The starting design was a 93-residue minibinder, modelled against the RNA 2',3'-cyclic phosphodiesterase of a Planctomycetota bacterium.

Target: MRVFLALRLPEAVAKDLAARAHAALGAHLDELRLVPAANLHVTLHFLGVTGAEVLAGLPAEIERELAGHVPLDLAVRGTGGFPDGRAKRVLWAGVGGEPDALARLGELAAACRRAVAASGHALPEREEPFVPHVTIARSRAGLPAPRAWRELALDLRWRAERVELLESQQVEGRTRYPSLSAHALG

Starting binder: MKNYYKGEEELFSKFKEKVGEVSSYSEEEYELLYRIALNMFAHDNGGSFSSSDADSFLTYVYFLFIVDGQDLEEFDSEDISYYLGLEVEFVED

In silico complex, binder last:
């Protein structure tokens, strides 16, 4: 089972972001695979393939490590793409907020990593930087970032109130992210 | 596995170590995904690849499979054919 810990965007914010992305990318929809509004999220920690023993214990470890963490006031802000260079295979929106909210977001990601380690799931030998973002679209062939996307002024504010353990599923060619557990902040 | 340059076996081993942090593929599946990723990278890197690109390639792999979380199951047969068919130049250093 492939799983990850994430902040899911609230329905209203997710729909607004998806609509703005669709409008900005509309001329290129035959070249892009847009992420559905229901799937928009900020990944805190990607576990990948995870065994049943870890999954059974993980919700309790998350609850313990998130104790004392409070809701975060965040924004979907900025646009970008990957890889660097002319053609992008991933288009993403950035995560903004006040400096202390962004610092607490980093601490929340670290708490998720500690919960994963405490559950007996292996962590990478080297710690990679936490880079919060929202994946918006993917391109098979690569696409120069459209000007409308590069110039899109995003400032969609939201309050992150829970961390979810999500499963990554492929069902009839569609990606789905059912929630295995949800953990309130504050 | 078809070698394009000296040291590719070491690069493939590093690829498996990195992607293996989040995946559990067979050797054949790792070879397929490695070739797809290498062709994508070389194509995006001006159409060529050499051993001096190895660190950049592994950074590209990190972002694609760990940060973006792409999985081999997300590549349909048309994707696989497309990526394996990319015209890229592999050069020796």
């Amino acid at each position: 089972m492939r799983v990850f810990l994430a902040l899911r965007l609230p329905e209203a914010v997710a729909k607004d972001l998806a609509a703005r992305a669709h409008a900005a990318l509309g001329a290129h929809l035959d070249e892009l695979r847009l992420v559905p509004a229901a799937n928009l999220h900020v990944t805190l920690h990607f576990l990948g393939v995870t065994g049943a023993e870890v999954l059974a214990g993980l919700p309790a470890e998350i609850e313990r490590e998130l104790a004392g963490h409070v809701p975060l006031d965040l924004a979907v802000r900025g646009t970008g793409g990957f890889p660097d260079g002319r053609a992008k295979r991933v288009l993403w929106a950035g995560v903004g907020g006040e400096p202390d909210a962004l610092a607490r977001l980093g601490e929340l990601a670290a708490a998720c990593r500690r919960a994963v380690a405490a559950s007996g799931h292996a962590l990478p030998e080297r710690e990679e930087p936490f880079v919060p973002h929202v994946t918006i679209a993917r391109s098979r062939a690569g696409l120069p970032a459209p000007r409308a996307w590069r110039e899109l002024a995003l400032d969609l504010r939201w309050r992150a109130e829970r961390v979810e353990l999500l499963e990554s599923q492929q069902v009839e060619g569609r990606t789905r992210y059912p929630s295995l557990s949800a953990h309130a902040l504050g | 596995m078809k070698n394009y340059y000296k040291g590719e076996e070491e690069l493939f081993s590093k690829f498996k170590e990195k992607v293996g942090e989040v995946s559990s593929y067979s050797e054949e599946e790792y070879e397929l995904l490695y070739r797809i990723a290498l062709n994508m990278f070389a194509h995006d890197n001006g159409g060529s690849f050499s051993s001096s690109d190895a660190d950049s390639f592994l950074t590209y792999v990190y972002f694609l499979f760990i940060v973006d979380g792409q999985d081999l199951e997300e590549f349909d047969s048309e994707d696989i054919s497309y990526y394996l068919g990319l015209e890229v130049e592999f050069v020796e250093d």

All structures and outcomes here were computed, so treat them as plausible but untested predictions.

The binder's helix 1 placed Val22 against a target strand, at Phe46, Gly48 and Val49. Helix 2 met the target's Arg89, while Tyr60 and Phe63 of helix 3 rested on the target's Phe82. From there through helix 4, the binder's Asp68, Asp71, Asp76 and Asp79 paired with the target's Arg138, Arg2, Arg140 and Arg33. Each candidate was compared with the baseline, meaning the best design up to that point.

## Candidate 1: Asp44Val

Grafting Asp44Val onto the starting design left its predicted grip about unchanged. Asp44, in helix 2, had formed a salt bridge with the target's Arg89, whereas valine touched the target's Ala87. The binder's Asp76 also lost its bridge to Arg140. Both ion pairs seemed dispensable, but with nothing gained overall, the baseline stayed.

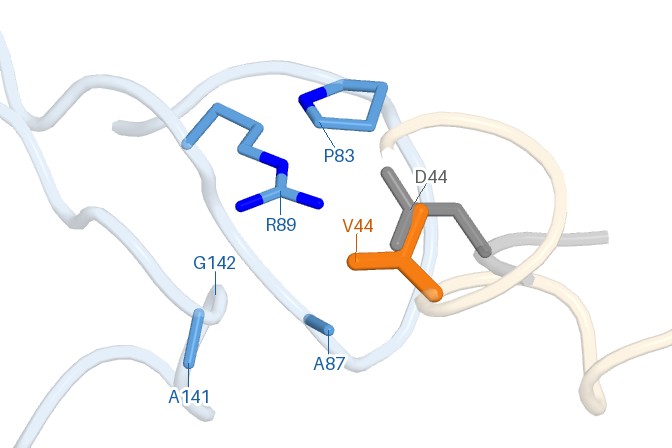
Asp44Val near the target's Ala87 and Arg89, with the old side chain gray, the new one orange and target residues blue. Throughout, dashed lines are the polar contacts of just the one model drawn; the text follows the consensus of the predictions, so the two can differ.

## Candidate 2: Asp68Ala, Asp71Ser, Asp79Glu

Swapping in Asp68Ala, Asp71Ser and Asp79Glu gave a much weaker predicted binder, with no reliable placement on the target. Asp68 had bonded to the target's Thr135 and Arg138, Asp71 to Arg2, and Asp79 to Arg33 and Arg140. Glutamate kept its charge, so neutralizing the other two was the likelier problem, though no substitution was tested alone.

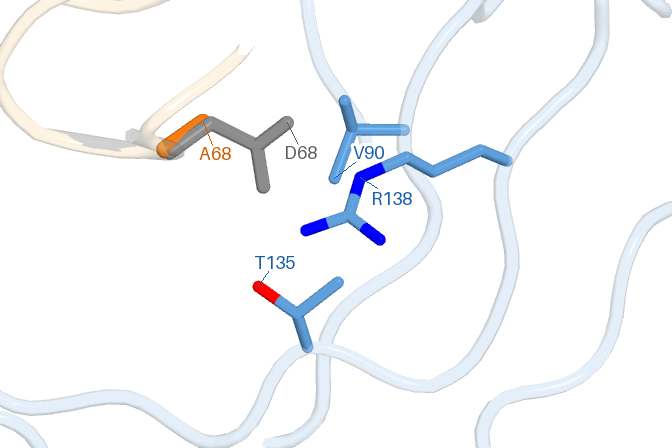
Asp68Ala, overlaid on the earlier design's pose, beside the target's Val90, Thr135 and Arg138.

## Candidate 3: Val22Ser

With Val22Ser installed, the binder was predicted to be far inferior. Valine had covered the target's Phe46 and Gly48 and made a backbone-to-backbone hydrogen bond with Val49. Serine still bonded to Val49's backbone but gave up the nonpolar packing, which probably explained the drop. A new salt bridge from the binder's Glu74 to Arg138 did not compensate.

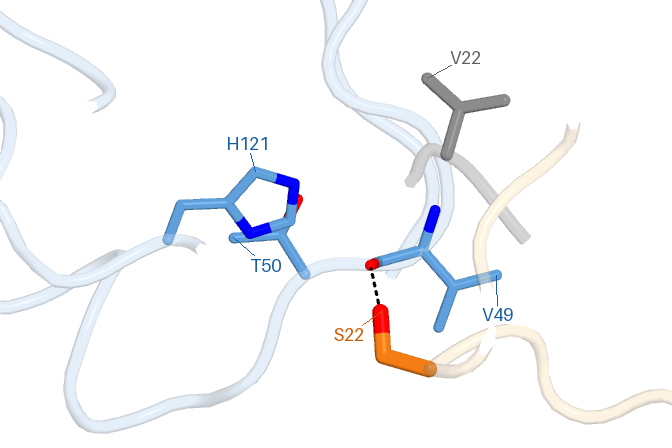
Val22Ser near the target's Val49, Thr50 and His121, with the old binder overlaid on the new pose.

## Candidate 4: Tyr62His

In the Tyr62His variant, predicted recognition of the target was better. Both rings lay against the target's Glu128 from helix 3, so the contacts did not explain the gain. A smaller polar ring may have suited that acidic neighbor. This became the baseline.

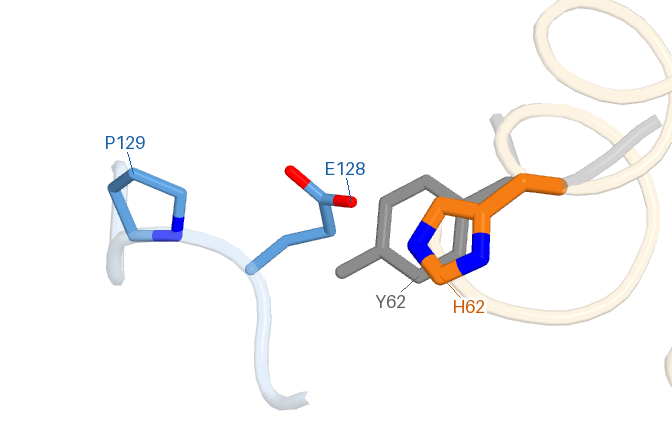
Tyr62His beside the target's Glu128 and Pro129.

## Candidate 5: Glu21Val, Phe90Tyr

Taken together, Glu21Val and Phe90Tyr appeared to favor binding in the model. Glu21 in helix 1 had touched only the target's Pro124, while valine reached Ala122 and Leu123 too, and the binder's Val22 picked up Leu47. Position 90, in a loop, made no lasting target contact either way. A nonpolar side chain on a nonpolar loop was the plausible, though unisolated, cause. Both substitutions were carried forward.

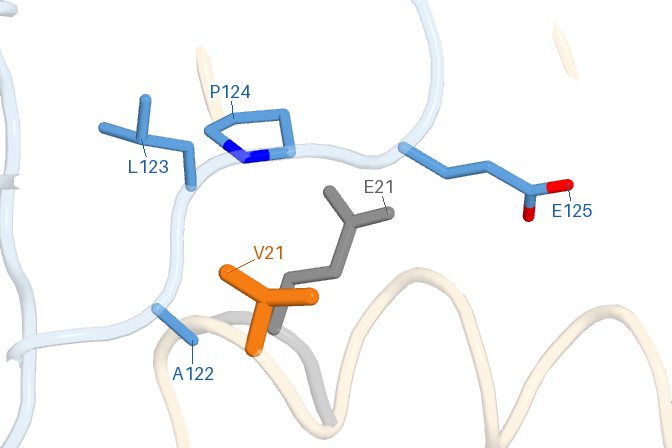
Glu21Val against the target's Ala122, Leu123 and Pro124.

## Candidate 6: His62Tyr, Phe75Tyr

Adding His62Tyr and Phe75Tyr to the baseline left its modelled grip much the same. The restored tyrosine touched the target's Glu127 instead of Glu128, and loop position 75 had no stable contact before or after. Histidine's earlier advantage may have depended on context, or been offset by Tyr75. Neither substitution was adopted here.

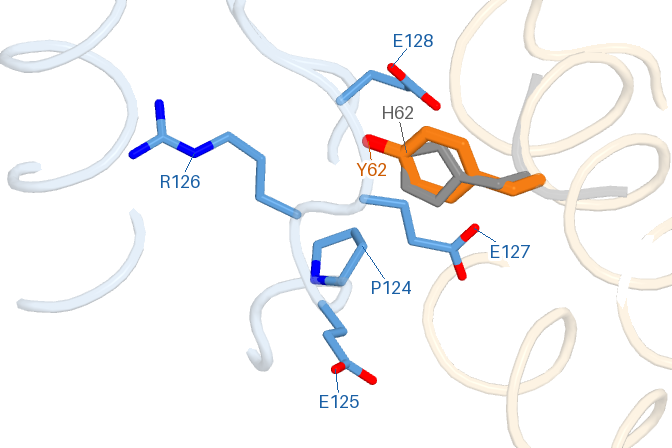
His62Tyr along the target loop from Pro124 to Glu128.

## Candidate 7: Val22Tyr, Phe63Leu, Asp79Gln

With Val22Tyr, Phe63Leu and Asp79Gln swapped in, the binder ended up far weaker by prediction. Tyr22 kept the target's Phe46 and the Val49 backbone bond but exchanged Leu47 and Gly48 for Pro124. Leu63 stayed on Phe82 while trading Val90 for Pro83. Gln79 hydrogen-bonded to Arg140, without the salt bridges to it and Arg33. Three sites changed at once, so the blame could not be divided.

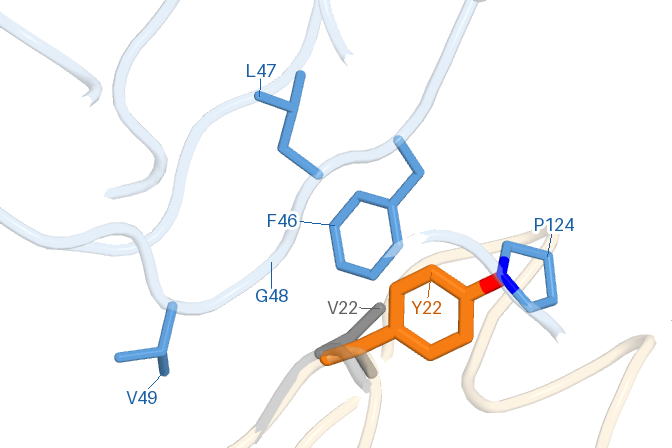
Val22Tyr beside the target's Phe46, Leu47, Gly48, Val49 and Pro124.

## Candidate 8: Lys18Leu, Ala54Ser, Phe75Tyr

Installing Lys18Leu, Ala54Ser and Phe75Tyr produced a binder predicted to be superior. Lys18 in helix 1 had made no persistent contact, but leucine settled against the target's Arg126. The binder's Asp55 gained a salt bridge and backbone hydrogen bond to that arginine, and Leu58 also leaned on it. Ser54 and Tyr75, like their predecessors, had no lasting contact. Replacing a positive charge with a nonpolar surface may have let Arg126 nestle in, though the substitutions were not separated. All three entered the baseline.

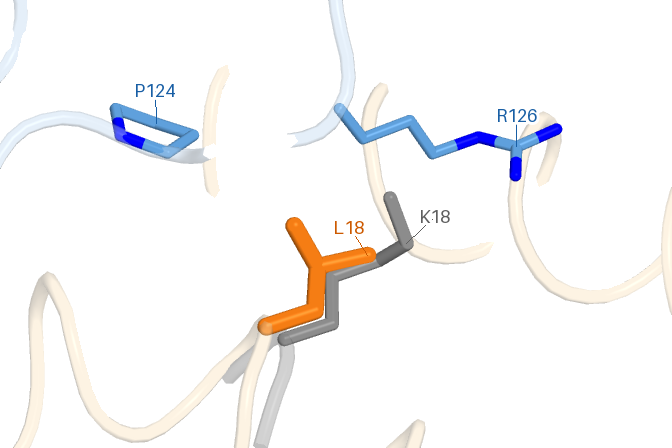
Lys18Leu near the target's Pro124 and Arg126.

## Candidate 9: Ser23Pro, Asp71Tyr

In the Ser23Pro and Asp71Tyr variant, modelled recognition was much poorer. Tyr71 lay against the target's Arg2 and Phe46 but could not form aspartate's salt bridge with Arg2. Pro23 lost serine's glancing contact with Val49, and the adjacent Val22 let go of Leu47. Either the missing charge or a stiffened loop could have been responsible.

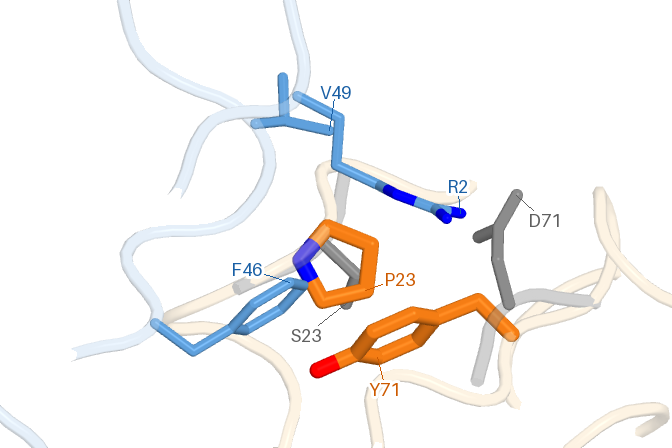
Asp71Tyr and Ser23Pro with the target's Arg2, Phe46 and Val49.

## Candidate 10: Phe63Gln, Tyr83Asp

As a pair, Phe63Gln and Tyr83Asp appeared to disfavor predicted binding. Gln63 kept the target's Phe82, touched Pro83 and bonded to Asp84's backbone, but lost Val90. Tyr83 in helix 4 had lain along the target's Arg140 and hydrogen-bonded to its backbone, whereas aspartate made no lasting contact. An acid near an arginine was apparently no automatic replacement for a well-placed ring.

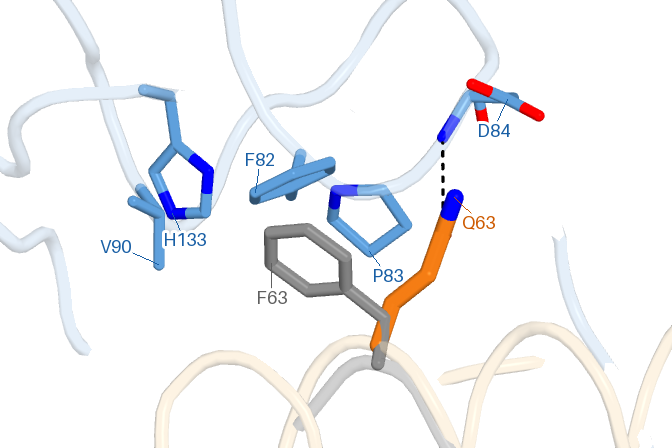
Phe63Gln among the target's Phe82, Pro83, Asp84 and Val90.

## Candidate 11: Phe63Val

Grafting Phe63Val onto the baseline loosened its predicted grip. Phenylalanine had spanned the target's Phe82 and Val90, while valine reached only Phe82. The binder's Thr59, a helical turn away, also lost its hydrogen bond and packing with Glu128. The smaller side chain probably underfilled this hydrophobic patch.

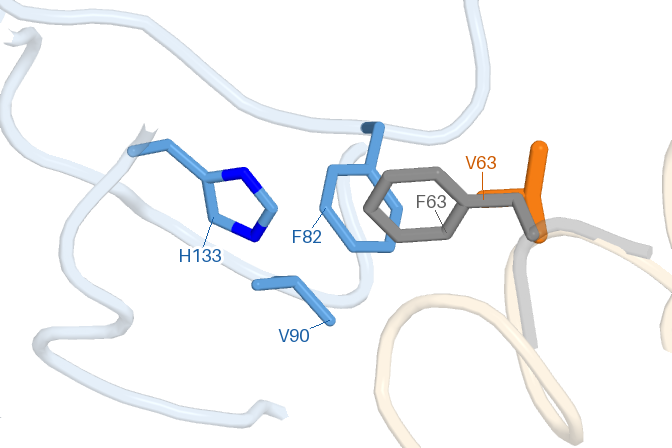
Phe63Val facing the target's Phe82, Val90 and His133.

## Candidate 12: Phe63Leu

Swapping in Phe63Leu gave a weaker binder in the model. Leucine also held the target's Phe82 without reaching Val90. The binder's Thr59 again lost Glu128, and Leu58 came off Arg126. Hydrophobicity alone seemed insufficient here, with the ring's reach and flat shape probably helping to seat helix 3.

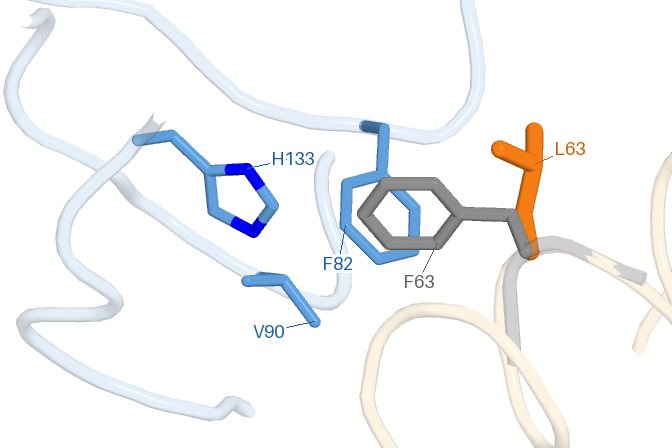
Phe63Leu facing the target's Phe82, Val90 and His133.

## Candidate 13: His62Asn, Glu74His

With His62Asn and Glu74His installed, the binder was predicted to be roughly equivalent. Asn62 kept histidine's contact with the target's Glu128. Loop residue Glu74 had only grazed Ser168 and Gln170, and histidine hydrogen-bonded to Gln170, while the binder's Thr59 lost its packing against Glu128. Both positions looked tolerant, and the baseline stayed.

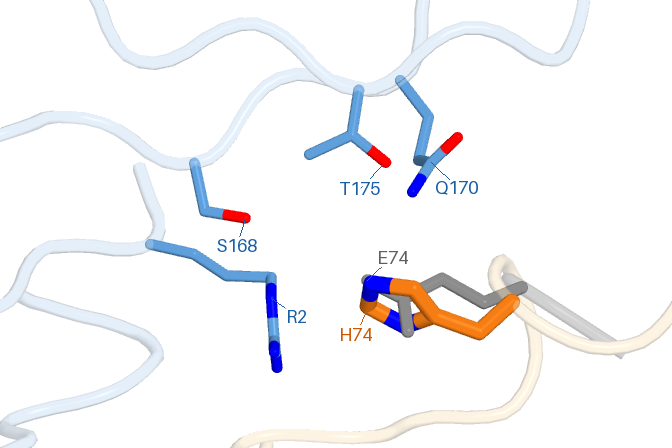
Glu74His near the target's Ser168 and Gln170.

## Candidate 14: Val21Tyr, Asp71Pro

In the variant carrying Val21Tyr and Asp71Pro, computed recognition was far poorer. Tyr21 touched the same target residues as valine, Ala122 through Pro124. Pro71 remained against Arg2 without the salt bridge. That loss, echoing candidate 9, was the clearer suspect, although proline's rigidity or tyrosine's bulk could have contributed.

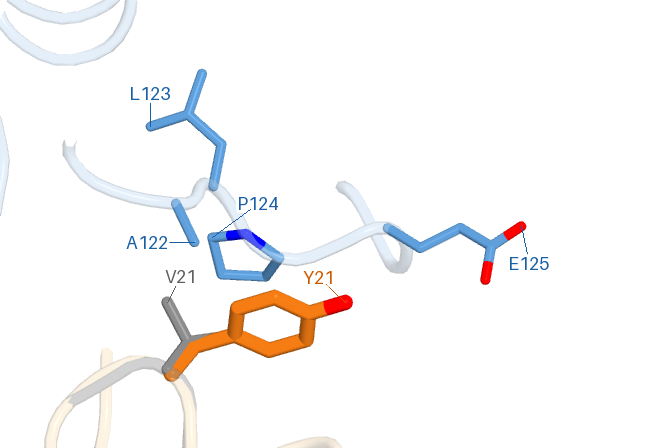
Val21Tyr against the target's Ala122, Leu123 and Pro124.

## Candidate 15: Leu58Tyr, Asp68Trp

Together, Leu58Tyr and Asp68Trp appeared to strongly disfavor binding in the model. Tyr58 stayed on the target's Arg126. Trp68 spread over Phe82, Val90, Trp92 and His133 and made a backbone hydrogen bond to Arg138, but lost aspartate's Arg138 salt bridge and Thr135 hydrogen bond. The binder's Phe63 also lost Val90. The large ring probably sacrificed a polar anchor while competing with existing packing.

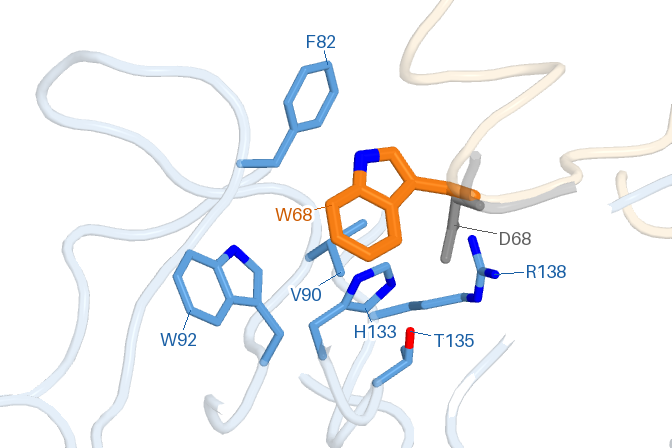
Asp68Trp among the target's Phe82, Val90, Trp92, His133, Thr135 and Arg138.

## Candidate 16: Asp68Tyr, Asp79Asn, Tyr83Ser

Adding Asp68Tyr, Asp79Asn and Tyr83Ser greatly loosened the predicted grip. Tyr68 made the same trade as tryptophan, and the binder's Phe63 again lost Val90. Asn79 touched the target's Arg140 but no longer bridged to it or Arg33, and Ser83 lost tyrosine's hold on Arg140. Weakening the Arg138 and Arg140 sites together was the likely cost.

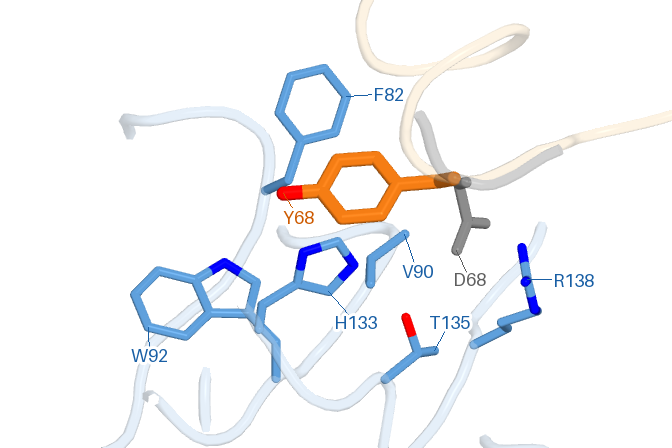
Asp68Tyr among the target's Phe82, Val90, Trp92, His133, Thr135 and Arg138.

## Candidate 17: Leu18Lys, Val67Pro

With Leu18Lys and Val67Pro swapped in, the binder ended up much weaker by prediction, and its pose shifted. Lys18 bridged to the target's Glu128 but put a positive charge near Arg126, where leucine had rested. Val67 had brushed His133, whereas proline brushed Thr43 and Phe46. The binder's Val21 left the Ala122 to Pro124 loop for Phe46 and Val49. Since earlier baselines had tolerated Lys18, proline distorting helix 3 seemed the likelier main cause.

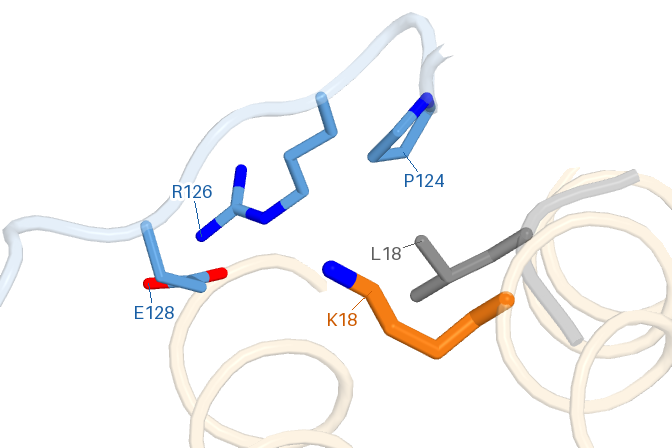
Leu18Lys near the target's Pro124, Arg126 and Glu128.

## Candidate 18: Gly69Tyr, Asp71Leu

Installing Gly69Tyr and Asp71Leu gave a far inferior predicted binder. Gly69's backbone and Asp71's carboxylate had both held the target's Arg2. Tyr69 instead met Phe4, Thr43 and Phe46, hydrogen-bonding to Thr43, and Leu71 moved to Phe46. The new packing apparently could not replace Arg2, and the loop may also have needed glycine's flexibility.

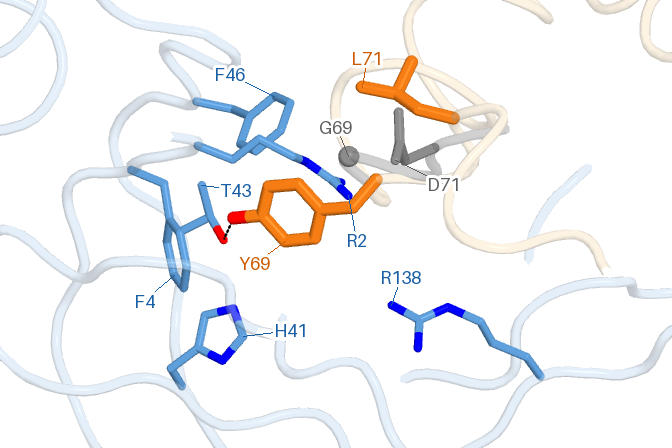
Gly69Tyr and Asp71Leu near the target's Arg2, Phe4, Thr43 and Phe46.

## The final design and what the target wants

The best design was candidate 8, carrying Lys18Leu, Glu21Val, Ala54Ser, Tyr62His, Phe75Tyr and Phe90Tyr. It was predicted to bind far better than the starting design, with a confidently modelled interface.

Final binder: MKNYYKGEEELFSKFKELVGVVSSYSEEEYELLYRIALNMFAHDNGGSFSSSDSDSFLTYVHFLFIVDGQDLEEYDSEDISYYLGLEVEYVED

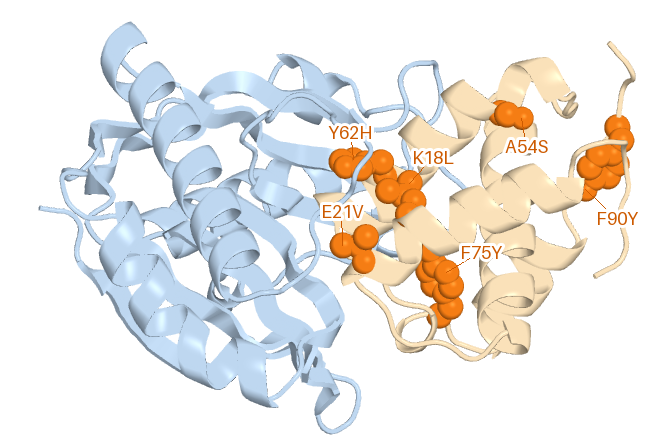
The final complex, with the target pale blue, the binder pale orange and side chains that differ from the start as orange spheres.

The predictions favored a binder that met the target's arginines with well-placed acids: Asp68 for Arg138 and Thr135, Asp71 with the Gly69 backbone for Arg2, and Asp79 for Arg33 and Arg140, supported by Tyr83. Every candidate replacing one of those aspartates fared much worse, though always alongside other substitutions.

They also favored well-fitted hydrophobic side chains. Single substitutions gave the firmest evidence, for the binder's Val22 on the Phe46 to Val49 strand and Phe63 across Phe82 and Val90. Grouped substitutions supported Val21 on the Ala122 to Pro124 loop, and Leu18 joining Asp55 and Leu58 around Arg126. Binder positions 44, 62 and 74 looked more forgiving.

By these predictions, the things to avoid were a small polar residue at binder position 22, anything smaller than phenylalanine at 63, proline in helix 3, and trading the key aspartates for bulky nonpolar side chains, even when those touched more of the target.